# Mutating a nanobody against CutA

The target is the divalent-cation tolerance protein CutA: MAYITIYSTYPNIKDAKKIATILLDKHLIACANFFPIESMYHRKGKTETAKEIVALYKTQKKHRKTIQKEIIQYHSYEIPCIIKLDMEANPSYQERITKETI

The starting nanobody, numbered sequentially along its chain, is: QVQLQESGGGLVQAGDSLRLSCAASGRTFSRLVMGWFRQAPGKEREFVAGINWNGVSTHYADFVKGRFTISRDNVKNTVYLQMNSLKPEDTAVYYCAAGSVRSIYDISTEVDYWGQGTQVTVSS

The predicted pose of the binder on its target:
């Protein structure tokens, strides 16, 4: 059984929680963690900065594609970042992820 | 180049409903965030509503209070504004807007294309 964390960014906490709620209600993730960041990137030939929220979703690898489709559908960005991070947690926590993500 | 043409404005009574349409011509409608703005006489143009590329995410100004609904049809290249429970305060020229923006929220300040506007008049 492979476990992953999905890293995704949002323009504000309200948007991050909206999507996390959809994923939790569908049993696609076990939890979501949120923290604020500052981002830098190029757009229209210029360096831009923005304040964003990172969401970290703990889940099983088998749900990755479904989670990606849900995030893309509801995201307020045209091209959201949705990054898979392979991970290993303590066994009891991995058991919880499995039980919460059917 | 995108061209936008609004229709559906007119004179109505307070409490009535009205549906505005905005037909878009050009190659990239499905890659644009669409929105509606309005401008009352003597006032600045203000954001009303925005809708993302696939029509799922929407954003409304606070004064809408659930009375207006934005939608889009990417087959017909058209965006709509359903306006219910109209008030005299809603009297304005309504403008269709489009932008190539990062987030749906950016349409309120970053518009690439404007329509010509359609008059909505709500009598008391």
């Amino acid at each position: 059984m492979a476990y992953i964390t999905i890293y995704s960014t949002y323009p504000n906490i309200k948007d991050a929680k909206k999507i996390a709620t959809i994923l939790l209600d569908k049993h696609l993730i076990a939890c979501a963690n949120f923290f604020p960041i500052e981002s830098m990137y190029h757009r229209k030939g210029k360096t831009e900065t923005a304040k964003e929220i990172v969401a970290l979703y703990k889940t099983q690898k088998k749900h990755r594609k479904t989670i990606q489709k849900e995030i893309i559908q509801y995201h307020s960005y045209e091209i959201p970042c949705i990054i898979k991070l392979d991970m290993e947690a303590n066994p009891s926590y991995q058991e919880r992820i499995t039980k919460e993500t059917i | 180049q995108v061209q936008l043409q609004e229709s559906g404005g007119g004179l109505v009574q307070a409490g009535d409903s009205l549906r505005l349409s905005c037909a878009a011509s050009g190659r990239t409608f499905s890659r644009l965030v669409m929105g509606w703005f309005r401008q009352a006489p003597g006032k600045e143009r203000e954001f009303v509503a925005g809708i993302n590329w696939n029509g799922v995410s929407t954003h409304y100004a606070d004064f809408v209070k659930g009375r207006f609904t934005i939608s889009r049809d990417n087959v017909k290249n058209t965006v709509y504004l359903q306006m219910n429970s109209l008030k005299p305060e809603d009297t304005a020229v309504y403008y269709c807007a489009a932008g190539s923006v990062r987030s749906i929220y950016d349409i309120s300040t970053e518009v690439d294309y404007w329509g010509q506007g359609t008059q909505v008049t709500v009598s008391s």

Every structure and effect described here comes from computational prediction, not measurement.

## Step 1: Ser100→Asp and Tyr105→Arg

In the nanobody's CDR3, the Ser100 backbone hydrogen-bonds to target Arg43 and Lys44, while Tyr105 rests against target Pro11 and Asp15 and hydrogen-bonds to the latter. The variant is predicted to be a worse binder than the reference, initially the starting design. It has no reliable placement on CutA, and either mutation could be responsible.

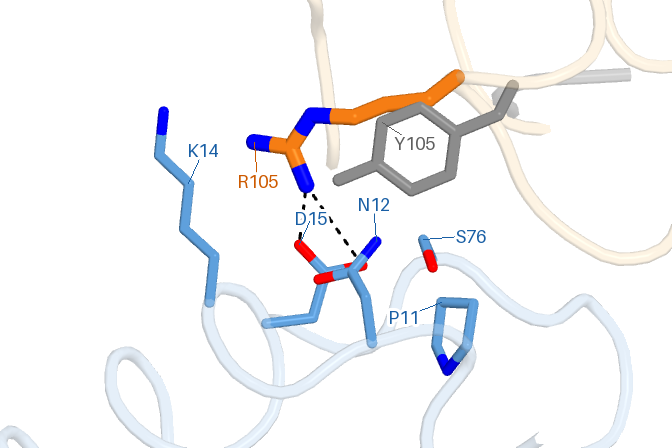
Tyr105→Arg near target Pro11 and Asp15, with the old side chain gray, the new one orange and target residues blue. These views use one predicted model apiece and draw its polar contacts as dashes; some don't hold up in repeat predictions, and the text doesn't count them.

## Step 2: Asn54→Asp and Val101→Ile

Asn54 in CDR2 hydrogen-bonds to the backbone of target Gln73, and Val101 in CDR3 grazes target Arg43. Following these mutations, CutA is expected to be bound far more weakly. The binding mode becomes uncertain. Aspartate lacks asparagine's side-chain hydrogen-bond donor, which may matter, though Ile101 could also contribute.

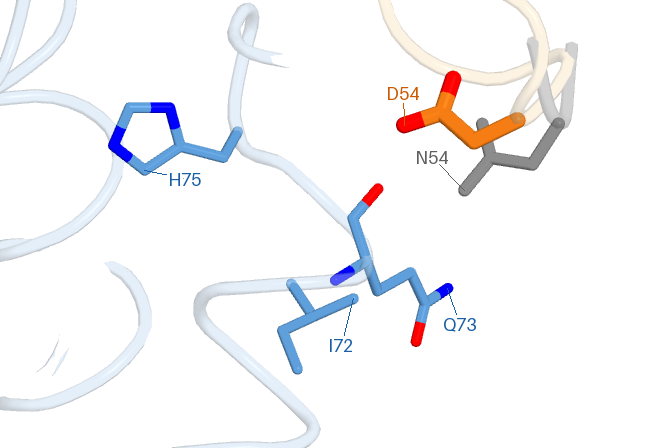
Asn54→Asp near target Ile72, Gln73 and His75, with the variant overlaid on the reference pose.

## Step 3: Arg31→Gly and Ser57→Leu

Arg31 in CDR1 only brushes target Glu78, while Ser57 in CDR2 hydrogen-bonds to the backbone of target Tyr74. Predicted binding holds about steady, and the reference is kept. Gly31 remains marginal, and Leu57 lies against target Tyr74 and Ser76, perhaps making up for the lost hydrogen bond.

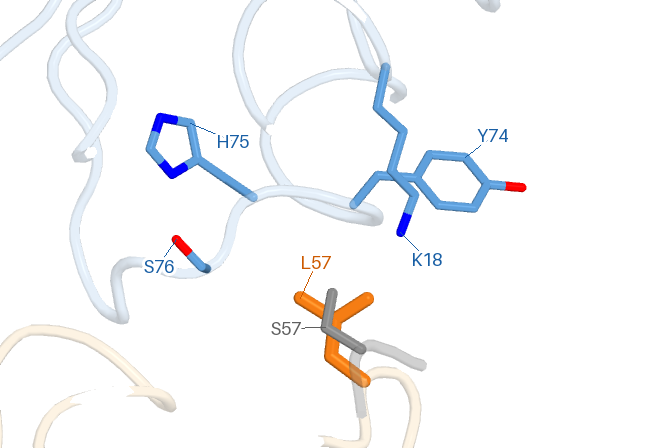
Ser57→Leu beside target Tyr74, His75 and Ser76.

## Step 4: Arg102→Pro

Arg102 in CDR3 lies against target Tyr41 and Tyr77, hydrogen-bonds to Tyr41 and forms a salt bridge with target Glu52. The modelled variant engages CutA less strongly than the reference. No dependable complex emerges. Proline offers neither arginine's reach nor its charge, and it may distort the loop.

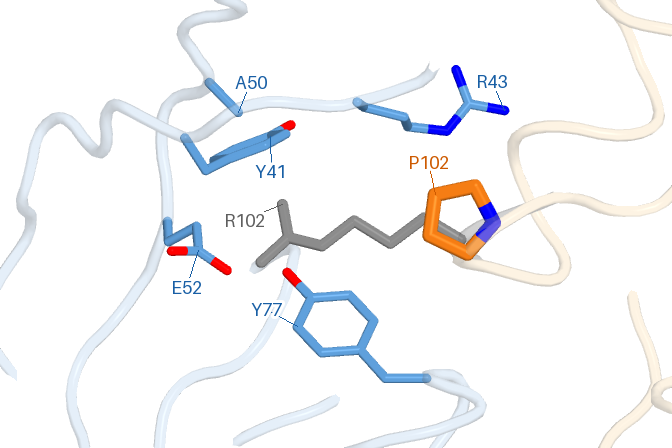
Arg102→Pro near target Tyr41, Glu52 and Tyr77.

## Step 5: Arg102→Gln and Tyr105→Ala

These mutations replace the CDR3 partners of two target patches, Tyr41/Glu52/Tyr77 and Pro11/Asp15. From what the model says, they likely diminish binding greatly. The nanobody finds no convincing position, plausibly because a salt bridge and an aromatic contact are removed together.

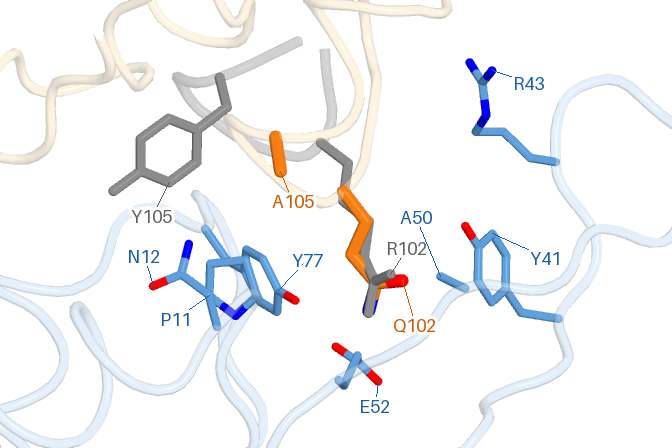
Arg102→Gln and Tyr105→Ala with target Pro11, Tyr41, Glu52 and Tyr77.

## Step 6: Asn52→Tyr and Ser103→Asn

Asn52 in CDR2 makes slight contact with target His75, and Ser103 in CDR3 sits against target Tyr77. The pair is predicted to be strongly affinity-reducing. The complex is poorly defined. Both replacements are larger, so crowding is possible at either site.

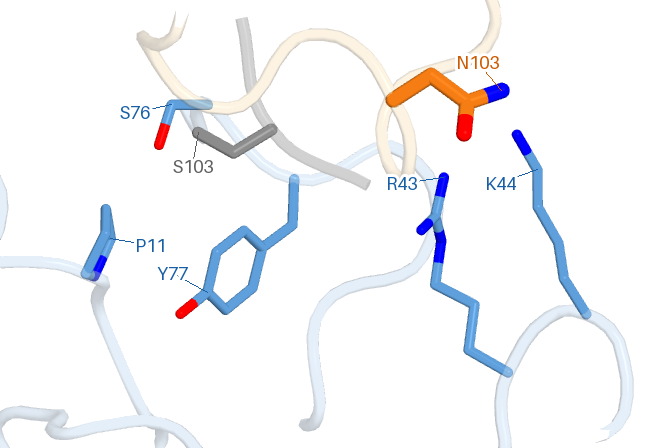
Ser103→Asn near target Ser76 and Tyr77, with the variant overlaid on the reference pose.

## Step 7: Ser57→His and Arg102→Met

Ser57 bonds to the backbone of target Tyr74, and Arg102 reaches target Tyr41, Glu52 and Tyr77. The variant is predicted to be about as good a binder as the reference, which stays in place.

The nanobody shifts, however. His57 meets target Lys18 and Tyr74, while Met102 only skims target Ser76 and Tyr77. Ser100 loses its hydrogen bonds and Ser103 its packing. In CDR1, Phe29 and Ser30 now touch target Ile79, and the Arg31 backbone bonds to target Glu78. This different arrangement may compensate for losing Arg102.

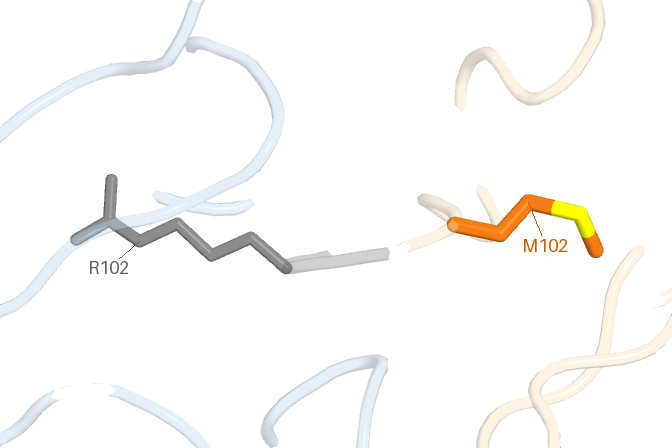
Arg102→Met, with the old binder overlaid on the new pose and no target residue close enough to draw.

## Step 8: Asn52→Lys and Ser103→Lys

Lysines replace Asn52, at the edge of target His75, and Ser103, against target Tyr77. CutA is expected to be bound less well than by the reference. No trustworthy pose results. Lys103 might be too long or be repelled by nearby target Arg43 and Lys44, but its effect cannot be separated from that of Lys52.

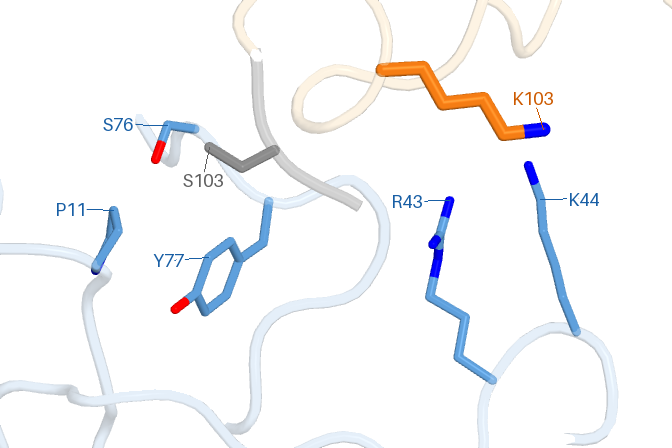
Ser103→Lys near target Arg43, Lys44 and Tyr77, with the variant overlaid on the reference pose.

## Step 9: Ser57→Val

Ser57, the hydrogen-bond partner of target Tyr74's backbone, now changes alone. Predicted binding improves, and the variant becomes the reference. Val57 packs against Tyr74, suggesting that a compact nonpolar contact with this helical residue is worth more than the serine's bond.

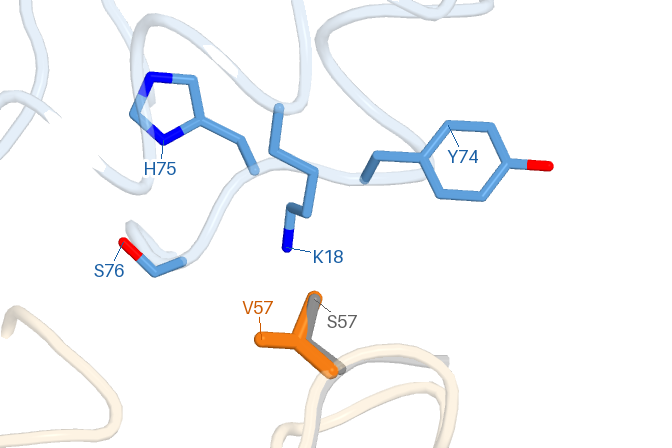
Ser57→Val beside target Tyr74, His75 and Ser76.

## Step 10: Ser100→Arg and Tyr105→Ser

Ser100 holds target Arg43 and Lys44 through its backbone, and Tyr105 covers target Pro11 and Asp15. The modelled variant engages CutA far less strongly than the Val57 reference. Its placement is unresolved. Arg100 brings positive charge toward a positive patch and Ser105 gives up the ring, so either could hurt.

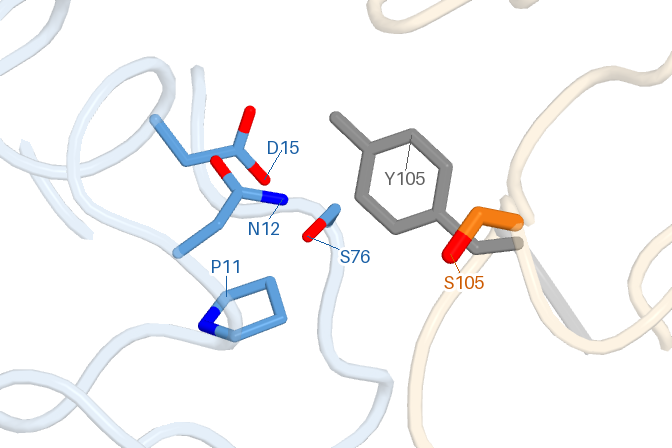
Tyr105→Ser near target Pro11, Asp15 and Ser76.

## Step 11: Arg102→Gln

In the current reference, Arg102 keeps its contacts with target Tyr41, Glu52 and Tyr77, also touches target Arg43, and shares a backbone hydrogen bond with target Glu78. According to the model, the mutation likely weakens binding sharply. No credible pose remains. Shorter, neutral glutamine cannot form the Glu52 salt bridge and apparently finds no alternative like that of the Met102 variant.

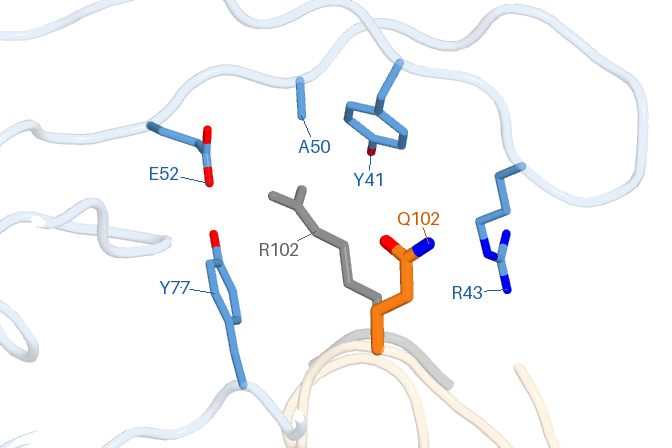
Arg102→Gln near target Tyr41, Arg43, Glu52 and Tyr77.

## Step 12: Glu110→Ala

Glu110 in CDR3 forms salt bridges with target Arg43 and Lys44. The mutation is predicted to be affinity-reducing. Ala110 makes no lasting contact with CutA, which suggests that the charge pairing matters.

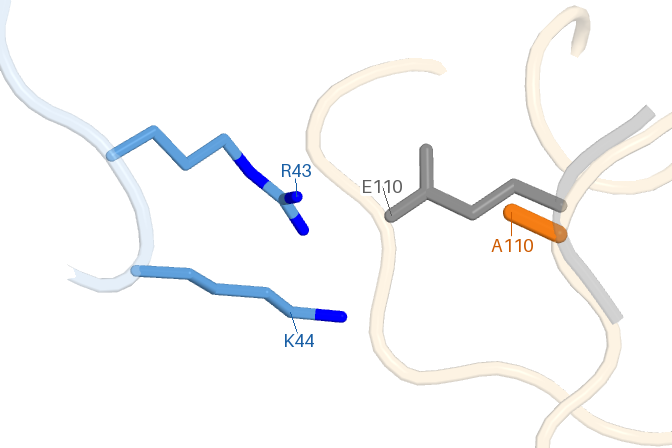
Glu110→Ala opposite target Arg43 and Lys44.

## Step 13: Val57→Ile and Tyr105→His

Val57 leans on target Tyr74, and Tyr105 on target Pro11 and Asp15. The variant is predicted to be a worse binder than the reference.

Ile57 touches target Tyr74 and His75. His105 keeps the packing and hydrogen bond with Asp15 but loses Pro11. Elsewhere, Asn54 loses its bond to target Gln73, which Val56 now touches, and Arg31 and Asp112 gain salt bridges with target Glu78 and Lys44, respectively. The losses may outweigh these gains, though neither mutation can be singled out.

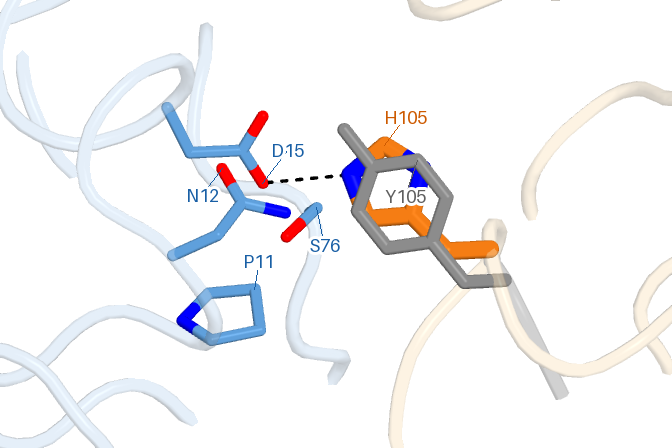
Tyr105→His near target Pro11, Asp15 and Ser76.

## Step 14: Glu110→Val

Valine replaces the glutamate that pairs with target Arg43 and Lys44. Following this mutation, CutA is expected to be bound more weakly. Like alanine, valine has no persistent target contact, so nonpolar bulk seems a poor substitute for negative charge.

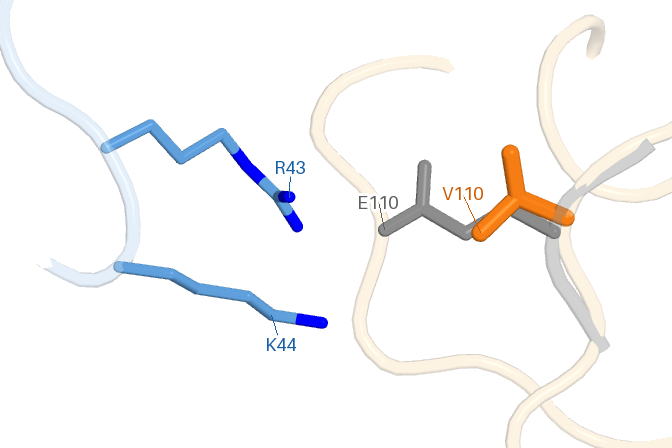
Glu110→Val opposite target Arg43 and Lys44.

## Step 15: Ile104→Leu

Ile104 in CDR3 rests on target Ser76, and their backbones share a hydrogen bond. Predicted binding deteriorates greatly, leaving no well-defined complex. Leucine is the same size but lacks a branch at the β-carbon, which may help hold the backbone in position.

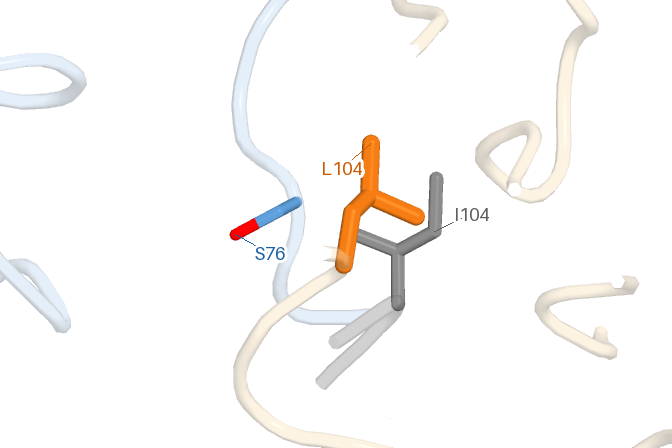
Ile104→Leu beside target Ser76.

## Step 16: Val57→Pro and Ser103→Asp

Val57 and Ser103 contact target Tyr74 and Tyr77, respectively. The modelled variant engages CutA much less strongly than the reference, and its pose is unreliable. Proline may strain CDR2, or aspartate may fit badly against Tyr77. All three Ser103 replacements fare poorly, but each comes with a second mutation.

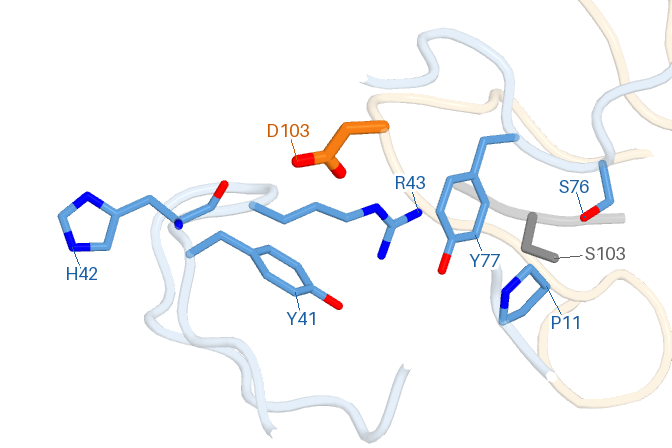
Ser103→Asp near target Tyr41, Arg43 and Tyr77, with the variant overlaid on the reference pose.

## Step 17: Asn52→Arg and Ile104→Val

Asn52 scarcely reaches target His75, while Ile104 packs and bonds with target Ser76. From what the model says, the pair likely enhances binding, and both mutations join Val57 in the new reference.

Arg52 lies against target His75 and hydrogen-bonds to the backbones of target Ile72, Gln73, His75 and Tyr77. Val104, still β-branched, preserves both Ser76 interactions. Val33 gains contact with target Glu78 and Tyr105 with Ser76, while Trp53 leaves Tyr77 and bonds to the Glu78 backbone. Arginine's multiple donors, which lysine and tyrosine cannot match in reach and spread, plausibly suit the carbonyls at this helix end, though neither mutation is tested alone.

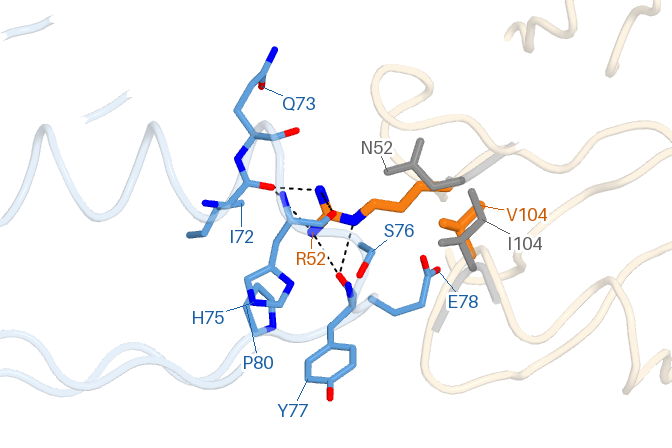
Asn52→Arg and Ile104→Val with target Ile72, Gln73, His75, Ser76 and Tyr77.

## Step 18: Trp53→Arg

Trp53 in CDR2 lies against target Glu78 and hydrogen-bonds to its backbone. The mutation is predicted to be strongly affinity-reducing.

Arg53 packs, hydrogen-bonds and forms a salt bridge with Glu78. Arg52 gains packing against target Ser76, Tyr77 and Glu78 but loses its bond to target Gln73. Ser100 also loses its bonds to target Arg43 and Lys44, so the local gain may come at CDR3's expense.

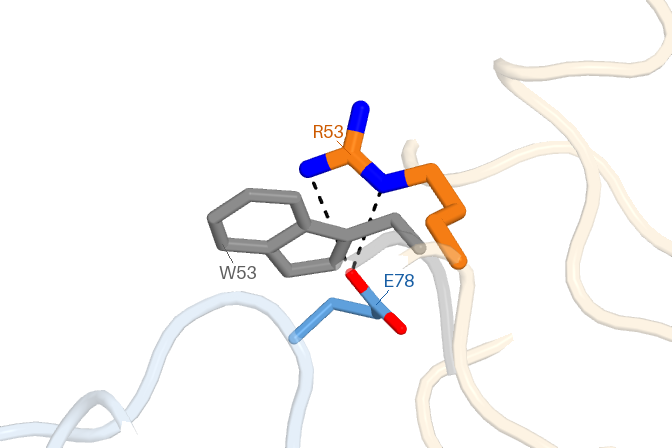
Trp53→Arg beside target Glu78.

## Step 19: Trp53→Arg and Ser108→Ala

The same mutation facing target Glu78 is now paired with one at CDR3's Ser108, which has no stable target contact. The variant is predicted to be a better binder than the reference and replaces it.

Arg53 makes the same Glu78 contacts as before. Arg52 adds its own salt bridge and packing there and touches target Ser76, while giving up the Gln73 bond and His75 packing. This time Ser100 keeps its bonds. Ala108 is the only sequence difference from step 18, yet it stays clear of CutA, so its contacts do not explain the reversal. It might influence CDR3's shape.

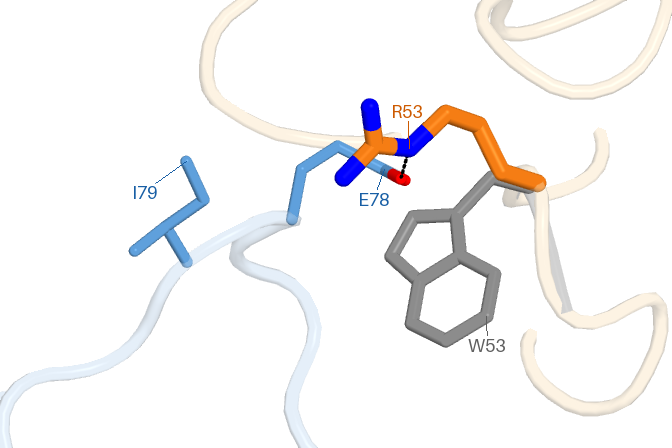
Trp53→Arg beside target Glu78 and Ile79.

## The resulting design

The best design carries Asn52→Arg, Trp53→Arg, Ser57→Val, Ile104→Val and Ser108→Ala. It has a confidently modelled interface and is predicted to bind far better than the start.

Its sequence is: QVQLQESGGGLVQAGDSLRLSCAASGRTFSRLVMGWFRQAPGKEREFVAGIRRNGVVTHYADFVKGRFTISRDNVKNTVYLQMNSLKPEDTAVYYCAAGSVRSVYDIATEVDYWGQGTQVTVSS

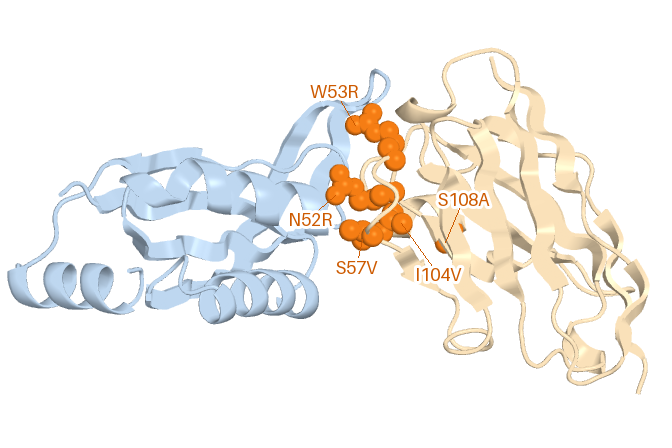
The final complex, with the target pale blue, the binder pale orange and side chains that differ from the start as orange spheres.

## What CutA wants from a binder

Along the target's Ile72–Glu78 helix end and loop, the predictions favor arginine at binder position 52 to reach backbone carbonyls and Glu78, asparagine at 54 for the Gln73 backbone, and compact nonpolar valine at 57 against Tyr74. Arginine at 53 is favored only alongside Ala108.

In CDR3, they favor Arg102 for target Tyr41, Glu52 and Tyr77, and β-branched Val104 or Ile104 against target Ser76. Target Arg43 and Lys44 are best met by the Ser100 backbone and acidic Glu110, with Asp112 also pairing with Lys44. Small Ser103 and aromatic Tyr105 appear worth keeping, although that evidence comes only from paired mutations.

The predictions disfavor proline or glutamine at 102, leucine at 104, nonpolar residues at 110, and new contacts that cost established ones elsewhere.